Reshaping a minibinder against YubB

The target is the YubB ferredoxin-like domain-containing protein from the Terrabacteria group: MGYYVRIEETASNFKIKKENFERGYEIVCDLNRHDYLKHGGKFGGDPTPKPADSKSCAGNPDVWFSWMPWNYDELCGNLVEVLEMVGFGVEFDDAGNISGLSYDDKTGCEETFLNALKPVIEEGSYLTWAGEEGGEWGMVF

The starting design is a 67-residue minibinder: MDRAAFGKRIRELREEAPNLSKEERIARLKEIFREFGVKIPPLEQLSPDVELTFEPGYIRIDIYARQ

Computed backbone of the complex, before any changes:
């Protein structure tokens, strides 16, 4: 059983502007090149060759982020789909910006993806987190 | 609250932080949080046993609730 964490939405203030969604998507797709950040996967044996028709940035189909498909960058078509696959719920304002994130799931790669997205997260955004055993922490971007 | 102004104050603290003690960093964070009404973590819980990490992209603040 994994450790569960959640965003305290009423104690958070988060924004990614719609005009930065494409840049954010490029960032999270490029993130898939970095195997040293990955902790899921198949251990031992010879590496599985990457399929010849794959468009994924990943070079190694045998390792992946947590529960993400190894080729999430070719399965998802935009930033929001990647965030949802990580485990985030995404909320929007009237202009179509991301104006909130929710999370309530096992801890996995959520912080890795958020850290990579810093260039497109509006400065001054913050998220408050709670763990299932009463721990609390925050991220201030 | 003014997110951009808050972000600027946090960025300035992040830039100054290598020259500050942990206690000074906590005191500056409390001042900024109070000024902008930010409640993460609660100001009274920012104490010497709070873990404070200045990452390139964000500040991580860990608070452990007493039971």
């Amino acid at each position: 059983m994994g450790y569960y964490v959640r965003i305290e939405e009423t104690a958070s203030n988060f924004k990614i502007k719609k005009e930065n969604f494409e840049r954010g998507y490029e960032i999270v797709c490029d993130l898939n090149r970095h195997d040293y950040l990955k902790h899921g996967g198949k251990f031992g044996g010879d590496p599985t060759p990457k399929p010849a028709d794959s468009k994924s940035c990943a070079g190694n189909p045998d390792v992946w982020f947590s529960w993400m498909p190894w080729n999430y960058d070719e399965l998802c078509g935009n930033l929001v789909e990647v965030l949802e696959m990580v485990g985030f719920g995404v909320e929007f304002d009237d202009a179509g910006n991301i104006s909130g994130l929710s999370y309530d799931d096992k801890t996995g790669c959520e912080e890795t993806f958020l850290n990579a997205l810093k260039p497109v997260i509006e400065e001054g955004s913050y998220l408050t987190w709670a763990g299932e055993e009463g721990g609390e922490w925050g991220m201030v971007f | 609250m003014d997110r951009a102004a808050f972000g600027k104050r946090i960025r300035e603290l992040r830039e100054e932080a290598p020259n500050l003690s942990k206690e000074e960093r906590i005191a500056r964070l409390k001042e900024i949080f109070r000024e902008f009404g930010v409640k993460i973590p609660p100001l009274e819980q920012l104490s010497p046993d709070v873990e404070l990490t200045f990452e390139p992209g964000y500040i991580r603040i860990d608070i452990y609730a007493r039971q």

The binder's second strand pairs with the target strand running from E136 to V140, near the target's helical residues E111, N115 and K118. Its first helix and a loop cover the neighbouring target surface around N13, E123, G124 and Y126. All structures and binding outcomes here are computed, and none has been measured. Mutated positions always belong to the binder.

What happens with Y to E at position 58, I to K at 59 and I to W at 63? Binder Y58 rests on target N115, M139 and F141, while the isoleucines pair through their backbones with target V140 and E136. The variant scores below the starting design and has no reliable pose. New charges and bulk may disturb the pairing strand.

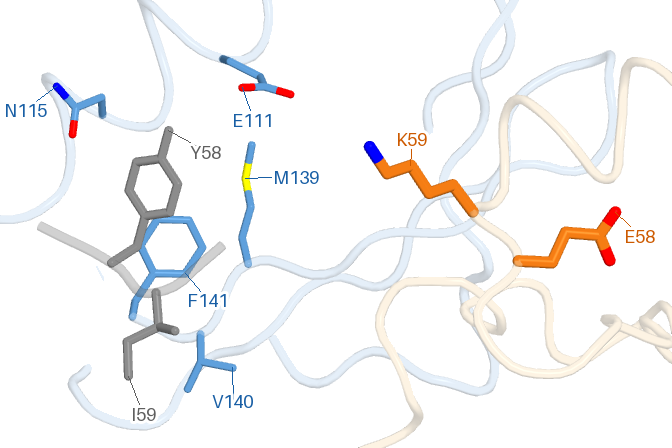
Y to E at 58 and I to K at 59, overlaid on the earlier pose near target N115, M139, V140 and F141, with old side chains gray, new ones orange and target residues blue. Here and below, any dashes link polar atoms that lie close in one sampled model; the text goes by what most predictions agree on, which may be fewer bonds.

How does the starting design take F to Q at position 6, G to I at 57 and I to K at 63? Binder F6 lies against target G124, Y126 and V140, G57 grazes the area around target N115, and I63 pairs with target E136. Predicted affinity decreases, and the placement becomes uncertain. Losing the aromatic ring is one possible cause among these changes.

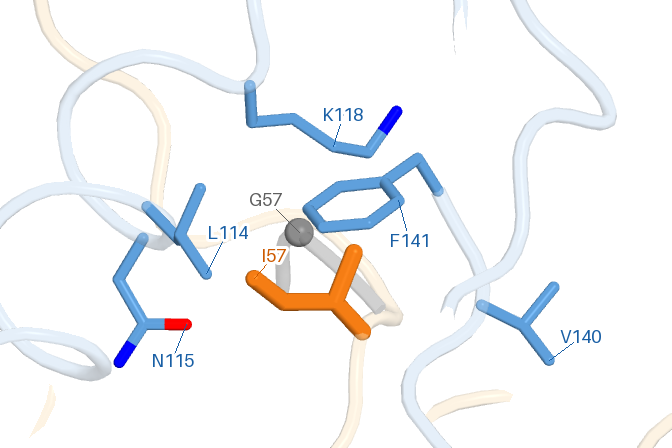
G to I at 57, beside target N115, K118, V140 and F141.

What of M to Y at position 1, R to K at 3 and R to I at 60? Binder M1 brushes target N13 and Y126, R3 hydrogen-bonds to target N13, and R60 forms a salt bridge with target E111 while leaning on W137. This is expected to be a weaker binder, without a dependable pose. Isoleucine cannot make that salt bridge, which may contribute.

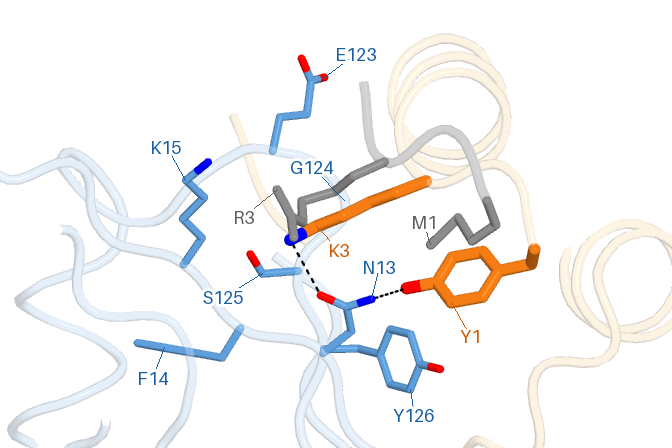
R to K at 3 and M to Y at 1, near target N13, K15 and Y126.

Where do R to A at position 14, G to M at 57, Y to M at 58 and I to V at 61 lead? Binder R14 hydrogen-bonds to the backbone of target V140, G57 and Y58 sit by target N115 and F141, and I61 pairs with target G138. The result scores below the start. With no trustworthy pose, the mutations cannot be told apart.

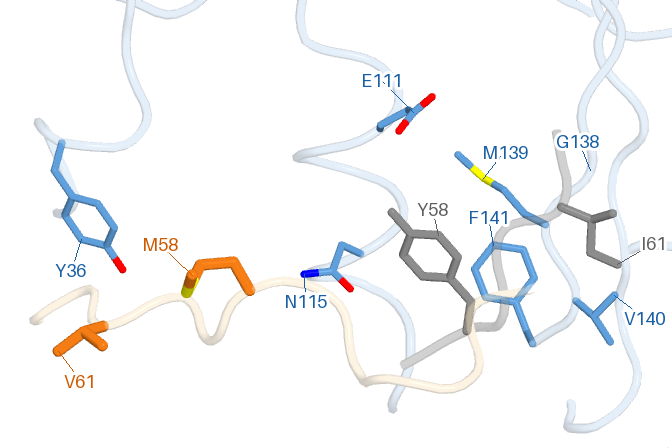
Y to M at 58 and I to V at 61, overlaid on the earlier pose near target N115, G138, M139 and F141.

What follows from R to Y at position 3 and Y to W at 58? The old residues touch the target's N13 region and its N115, M139 and F141 patch, respectively. Predicted affinity falls, and no pose is convincing. Position 58 stays aromatic, so either its exact shape matters or the tyrosine at 3 is unwelcome.

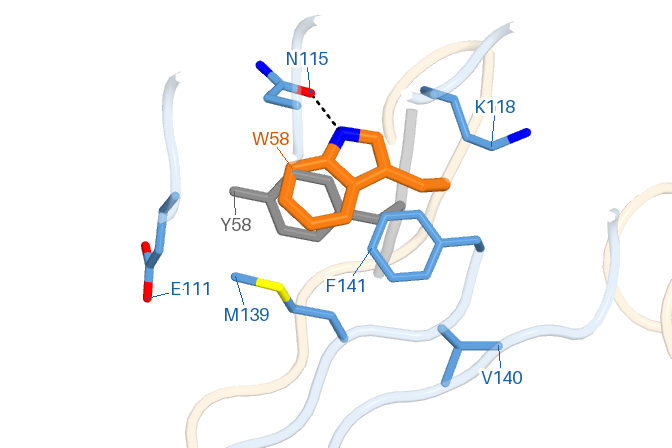
Y to W at 58, near target N115, M139 and F141.

How about P to K at position 42 and I to V at 61? The proline only skims target E136, and the isoleucine pairs with target G138. This variant scores far above the start and becomes the best design so far. Binder K42 lies against the acidic target E136, while V61 keeps its backbone pairing and also packs against G138. Charge attraction and a closer fit over glycine could both help.

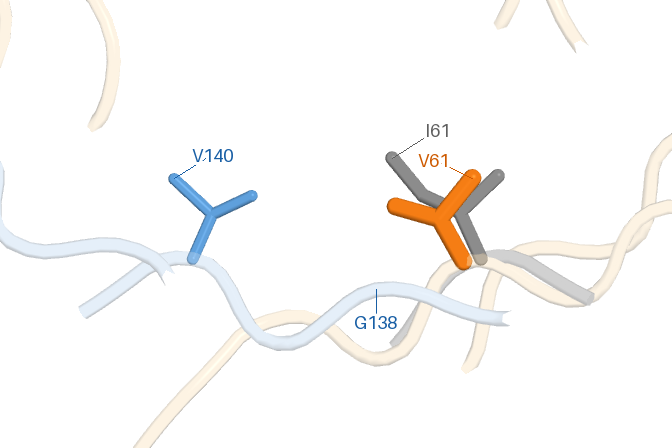
I to V at 61, beside target G138 and V140.

What comes of adding V to L at position 38, K to E at 42 and R to K at 60? These residues touch target Y126, E136, and E111 with W137, respectively. The variant is expected to be a much weaker binder. Binder L38 and K60 preserve the old contacts, but E42 loses steady contact with the target, plausibly because E136 repels it.

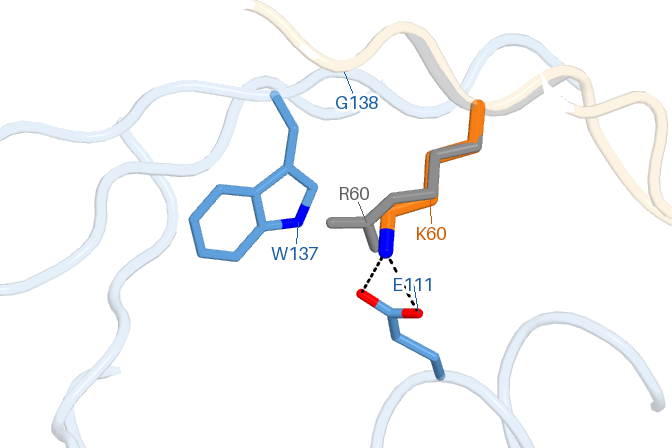
R to K at 60, near target E111 and W137.

And V to A at position 38 with I to M at 40? The valine rests on target Y126, and the isoleucine just reaches target T128 and G138. Predicted affinity increases, so both mutations stay. Binder A38 still touches Y126, and M40 packs against Y126 and G138. Binder F33 and the backbone of K39 also engage Y126, suggesting that a smaller residue beside a flexible one lets the loop settle closer.

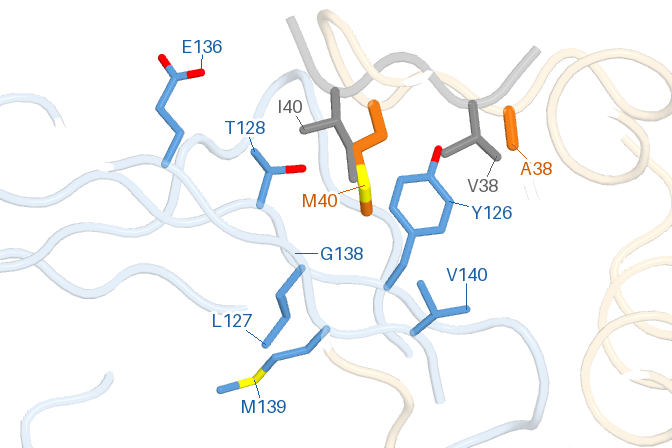
I to M at 40 and V to A at 38, near target Y126, T128 and G138.

What do R to E at position 60 and Y to E at 64 do? Binder R60 contacts target E111 and W137, and Y64 packs and pairs with target E136. The variant scores far below the best design so far. Binder E64 retains the backbone pairing, but E60 puts a negative charge beside target E111, probably turning attraction into repulsion.

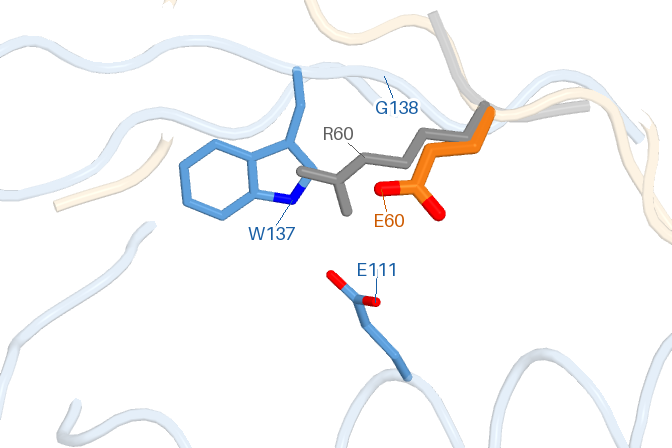
R to E at 60, near target E111 and W137.

How does the design respond to R to D at position 14 and K to V at 39? Binder R14 sits near the like charge of target K118, and the backbone of K39 hydrogen-bonds to target Y126. Predicted affinity drops sharply, leaving no reliable pose. An acid might seem to suit K118, so the earlier contacts do not explain this.

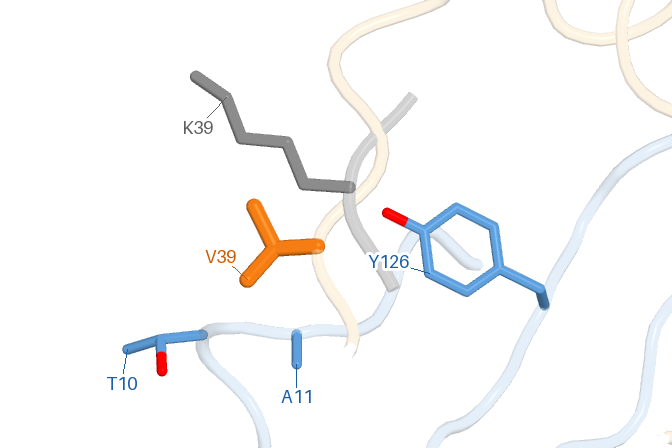
K to V at 39, near target A11 and Y126.

What if K to V at position 39 comes with E to A at 31, P to A at 48 and Y to T at 64? Binder K39 bonds to target Y126 and Y64 to target E136, while the others have no steady target contact. A stronger binder is expected, and all four mutations are carried forward. Binder V39 keeps its backbone bond, T64 loses contact, and K42 trades a salt bridge with target E136 for a hydrogen bond to the target's G134 backbone. The source of the gain is unclear, but valine is tolerated here, which casts suspicion on D14 in the previous step.

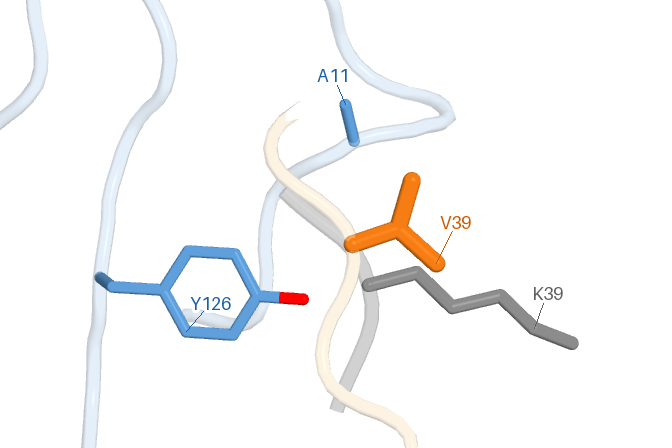
K to V at 39, beside target A11 and Y126.

What is the effect of R to P at position 11, G to W at 57 and I to L at 59? Binder R11 forms a salt bridge with target E123, while the backbones of G57 and I59 bond to target N115 and V140. This scores well below the best design so far. Binder L59 still pairs, but P11 loses contact, W57 leans on target K118 instead of bonding to N115, and F33 leaves target Y126 and V140. Proline may also distort the helix.

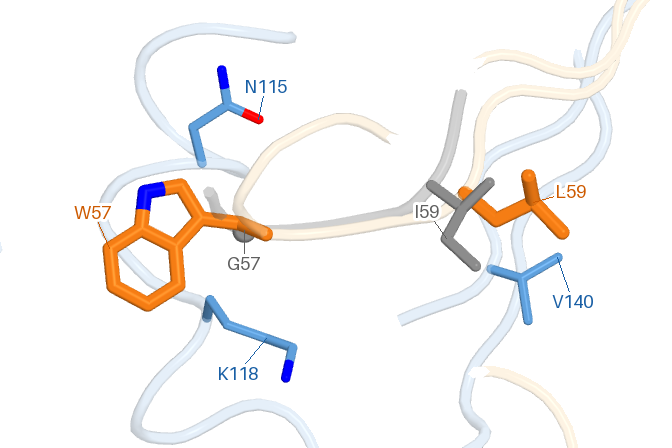
G to W at 57 and I to L at 59, near target N115, K118 and V140.

How do R to Y at position 3, K to G at 8 and I to L at 59 fare? Binder R3 bonds to target N13, K8 grazes target E123, and I59 pairs with target V140. Predicted affinity decreases greatly. Binder Y3 and L59 keep those bonds, but G8 makes no steady contact and R11 stops packing against target E123. Glycine may loosen the helix, though the leucine could also be at fault.

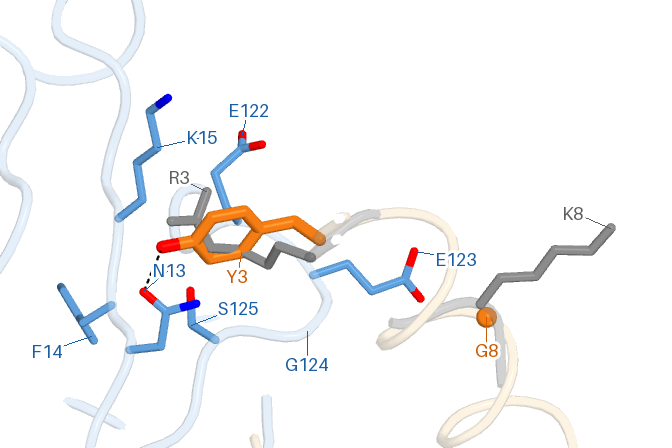
R to Y at 3 and K to G at 8, near target N13, K15, E122 and E123.

What about F to M at position 6, R to D at 11 and R to L at 60? Binder F6 covers target G124, Y126 and V140, and the arginines form salt bridges with target E123 and E111. The expected result is a far weaker binder. Binder M6 reaches only G124, D11 faces the like charge of E123, and L60 keeps only W137. Lost packing and lost charge pairing probably add up.

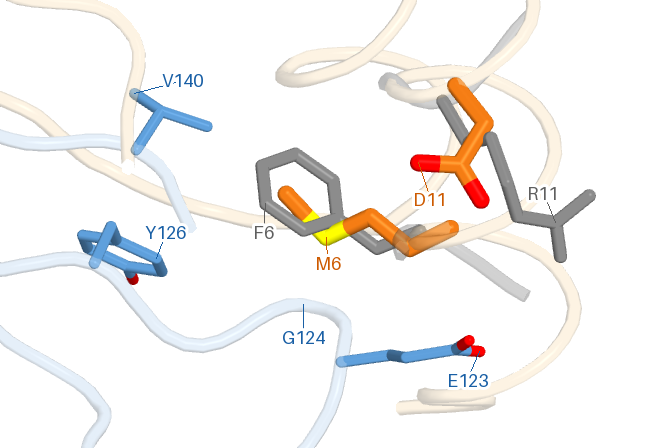
F to M at 6 and R to D at 11, near target E123, G124, Y126 and V140.

Where does R to K at position 3 lead alongside E to L at 44 and A to L at 65? Binder R3 bonds to target N13 but lies near the positive K15, and the others have no steady target contact. The variant scores above the best design so far and replaces it. Binder K3 bonds to target N13 and S125 and forms a salt bridge with E122, while the leucines stay off the target. That network may help, but this lysine was also in a lower-scoring step, so context matters.

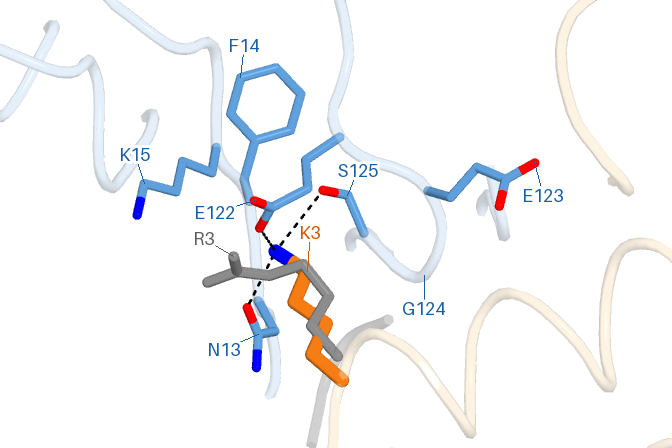
R to K at 3, near target N13, K15, E122 and S125.

What changes with F to H at position 6 and I to V at 63? Binder F6 now rests on target G124 and Y126, and I63 pairs with target E136. Predicted affinity decreases substantially. Binder H6 keeps the packing and adds a hydrogen bond to G124, yet V63 hardly reaches E136 and K3 loses its salt bridge with target E122. The added bond apparently cannot offset these losses.

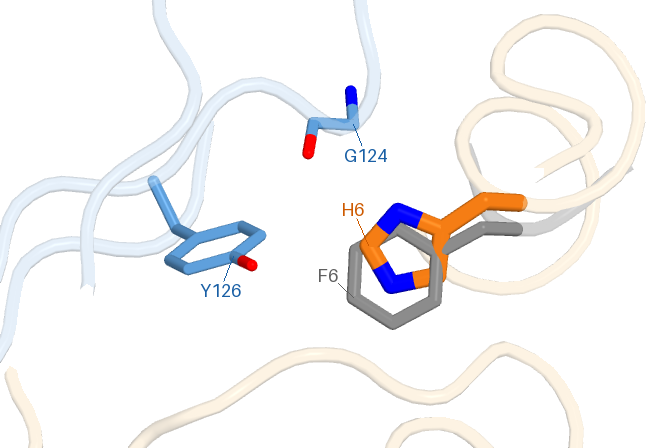
F to H at 6, beside target G124 and Y126.

What results from R to L at position 11, V to I at 39, G to L at 57 and R to M at 60? The arginines pair with target E123 and E111, V39 touches target A11 and Y126, and G57 bonds to target N115. The variant scores far below the best design so far, with no dependable pose. Removing the charged partners of both glutamates is a likely contributor.

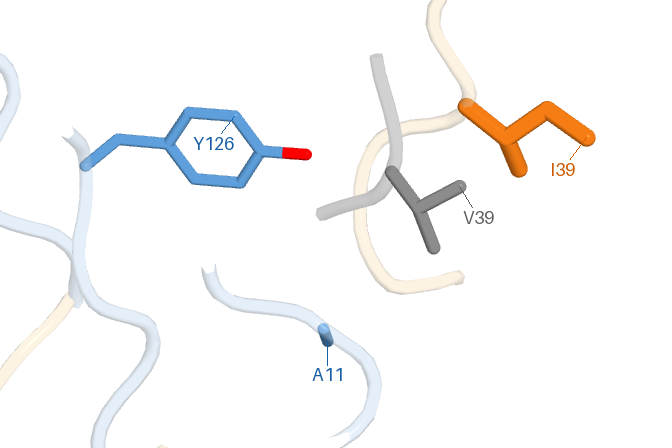
V to I at 39, overlaid on the earlier pose near target A11 and Y126.

How do M to L at position 1 and Y to E at 58 turn out? Binder M1 only brushes target N13 and Y126, whereas Y58 packs against target N115, M139 and F141. A much weaker binder is expected, and its placement is uncertain. The likelier cause is putting a charge on that largely nonpolar patch.

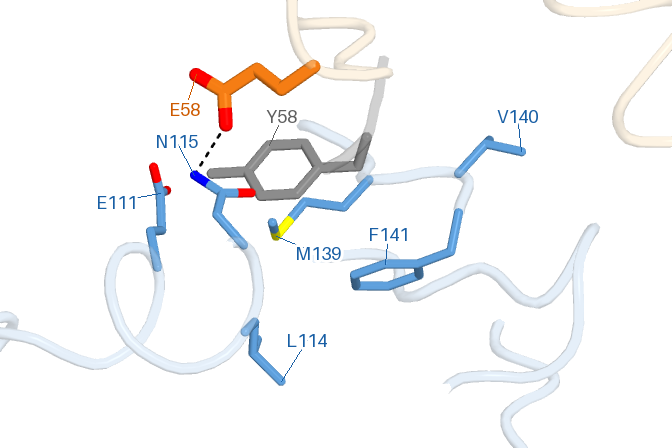
Y to E at 58, near target N115, M139 and F141.

The best design overall is the one that gained K3, L44 and L65. It scores far above the start and has a confidently predicted interface: MDKAAFGKRIRELREEAPNLSKEERIARLKAIFREFGAVMPKLLQLSADVELTFEPGYIRVDITLRQ

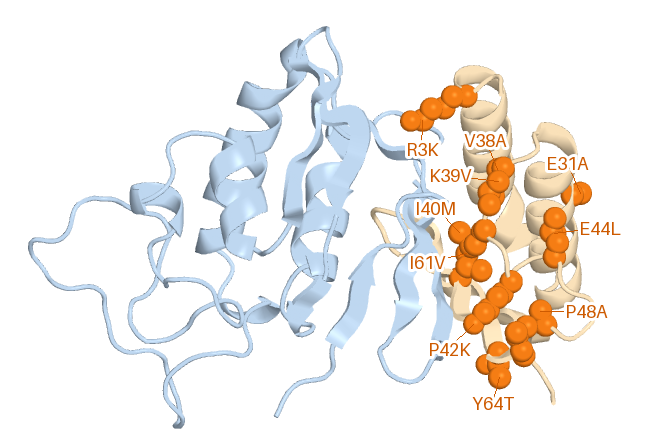
The final complex, with the target pale blue, the binder pale orange and side chains that differ from the start as orange spheres.

Since mutations always came in groups, what this target wants is an inference. The predictions favor a binder strand that pairs with target V140, G138 and E136 through I59, V61 and I63, preceded by G57 and by Y58 on the target's M139 and F141 patch. They favor positive side chains facing the target's acids: binder K3 at E122, R11 at E123, K42 at E136 and R60 at E111. Nonpolar packing completes the interface, with binder F6, F33 and a small A38 around target Y126, I10 on V140, V39 on A11 and M40 on G138.

The predictions disfavor acids at binder positions 11, 14, 42, 58 and 60, larger residues at 57, and proline or glycine at the positions tried in the first helix. Every variant that replaces binder F6, R11, R14, Y58, I59, R60 or I63 scores lower, even when the replacement is chemically similar.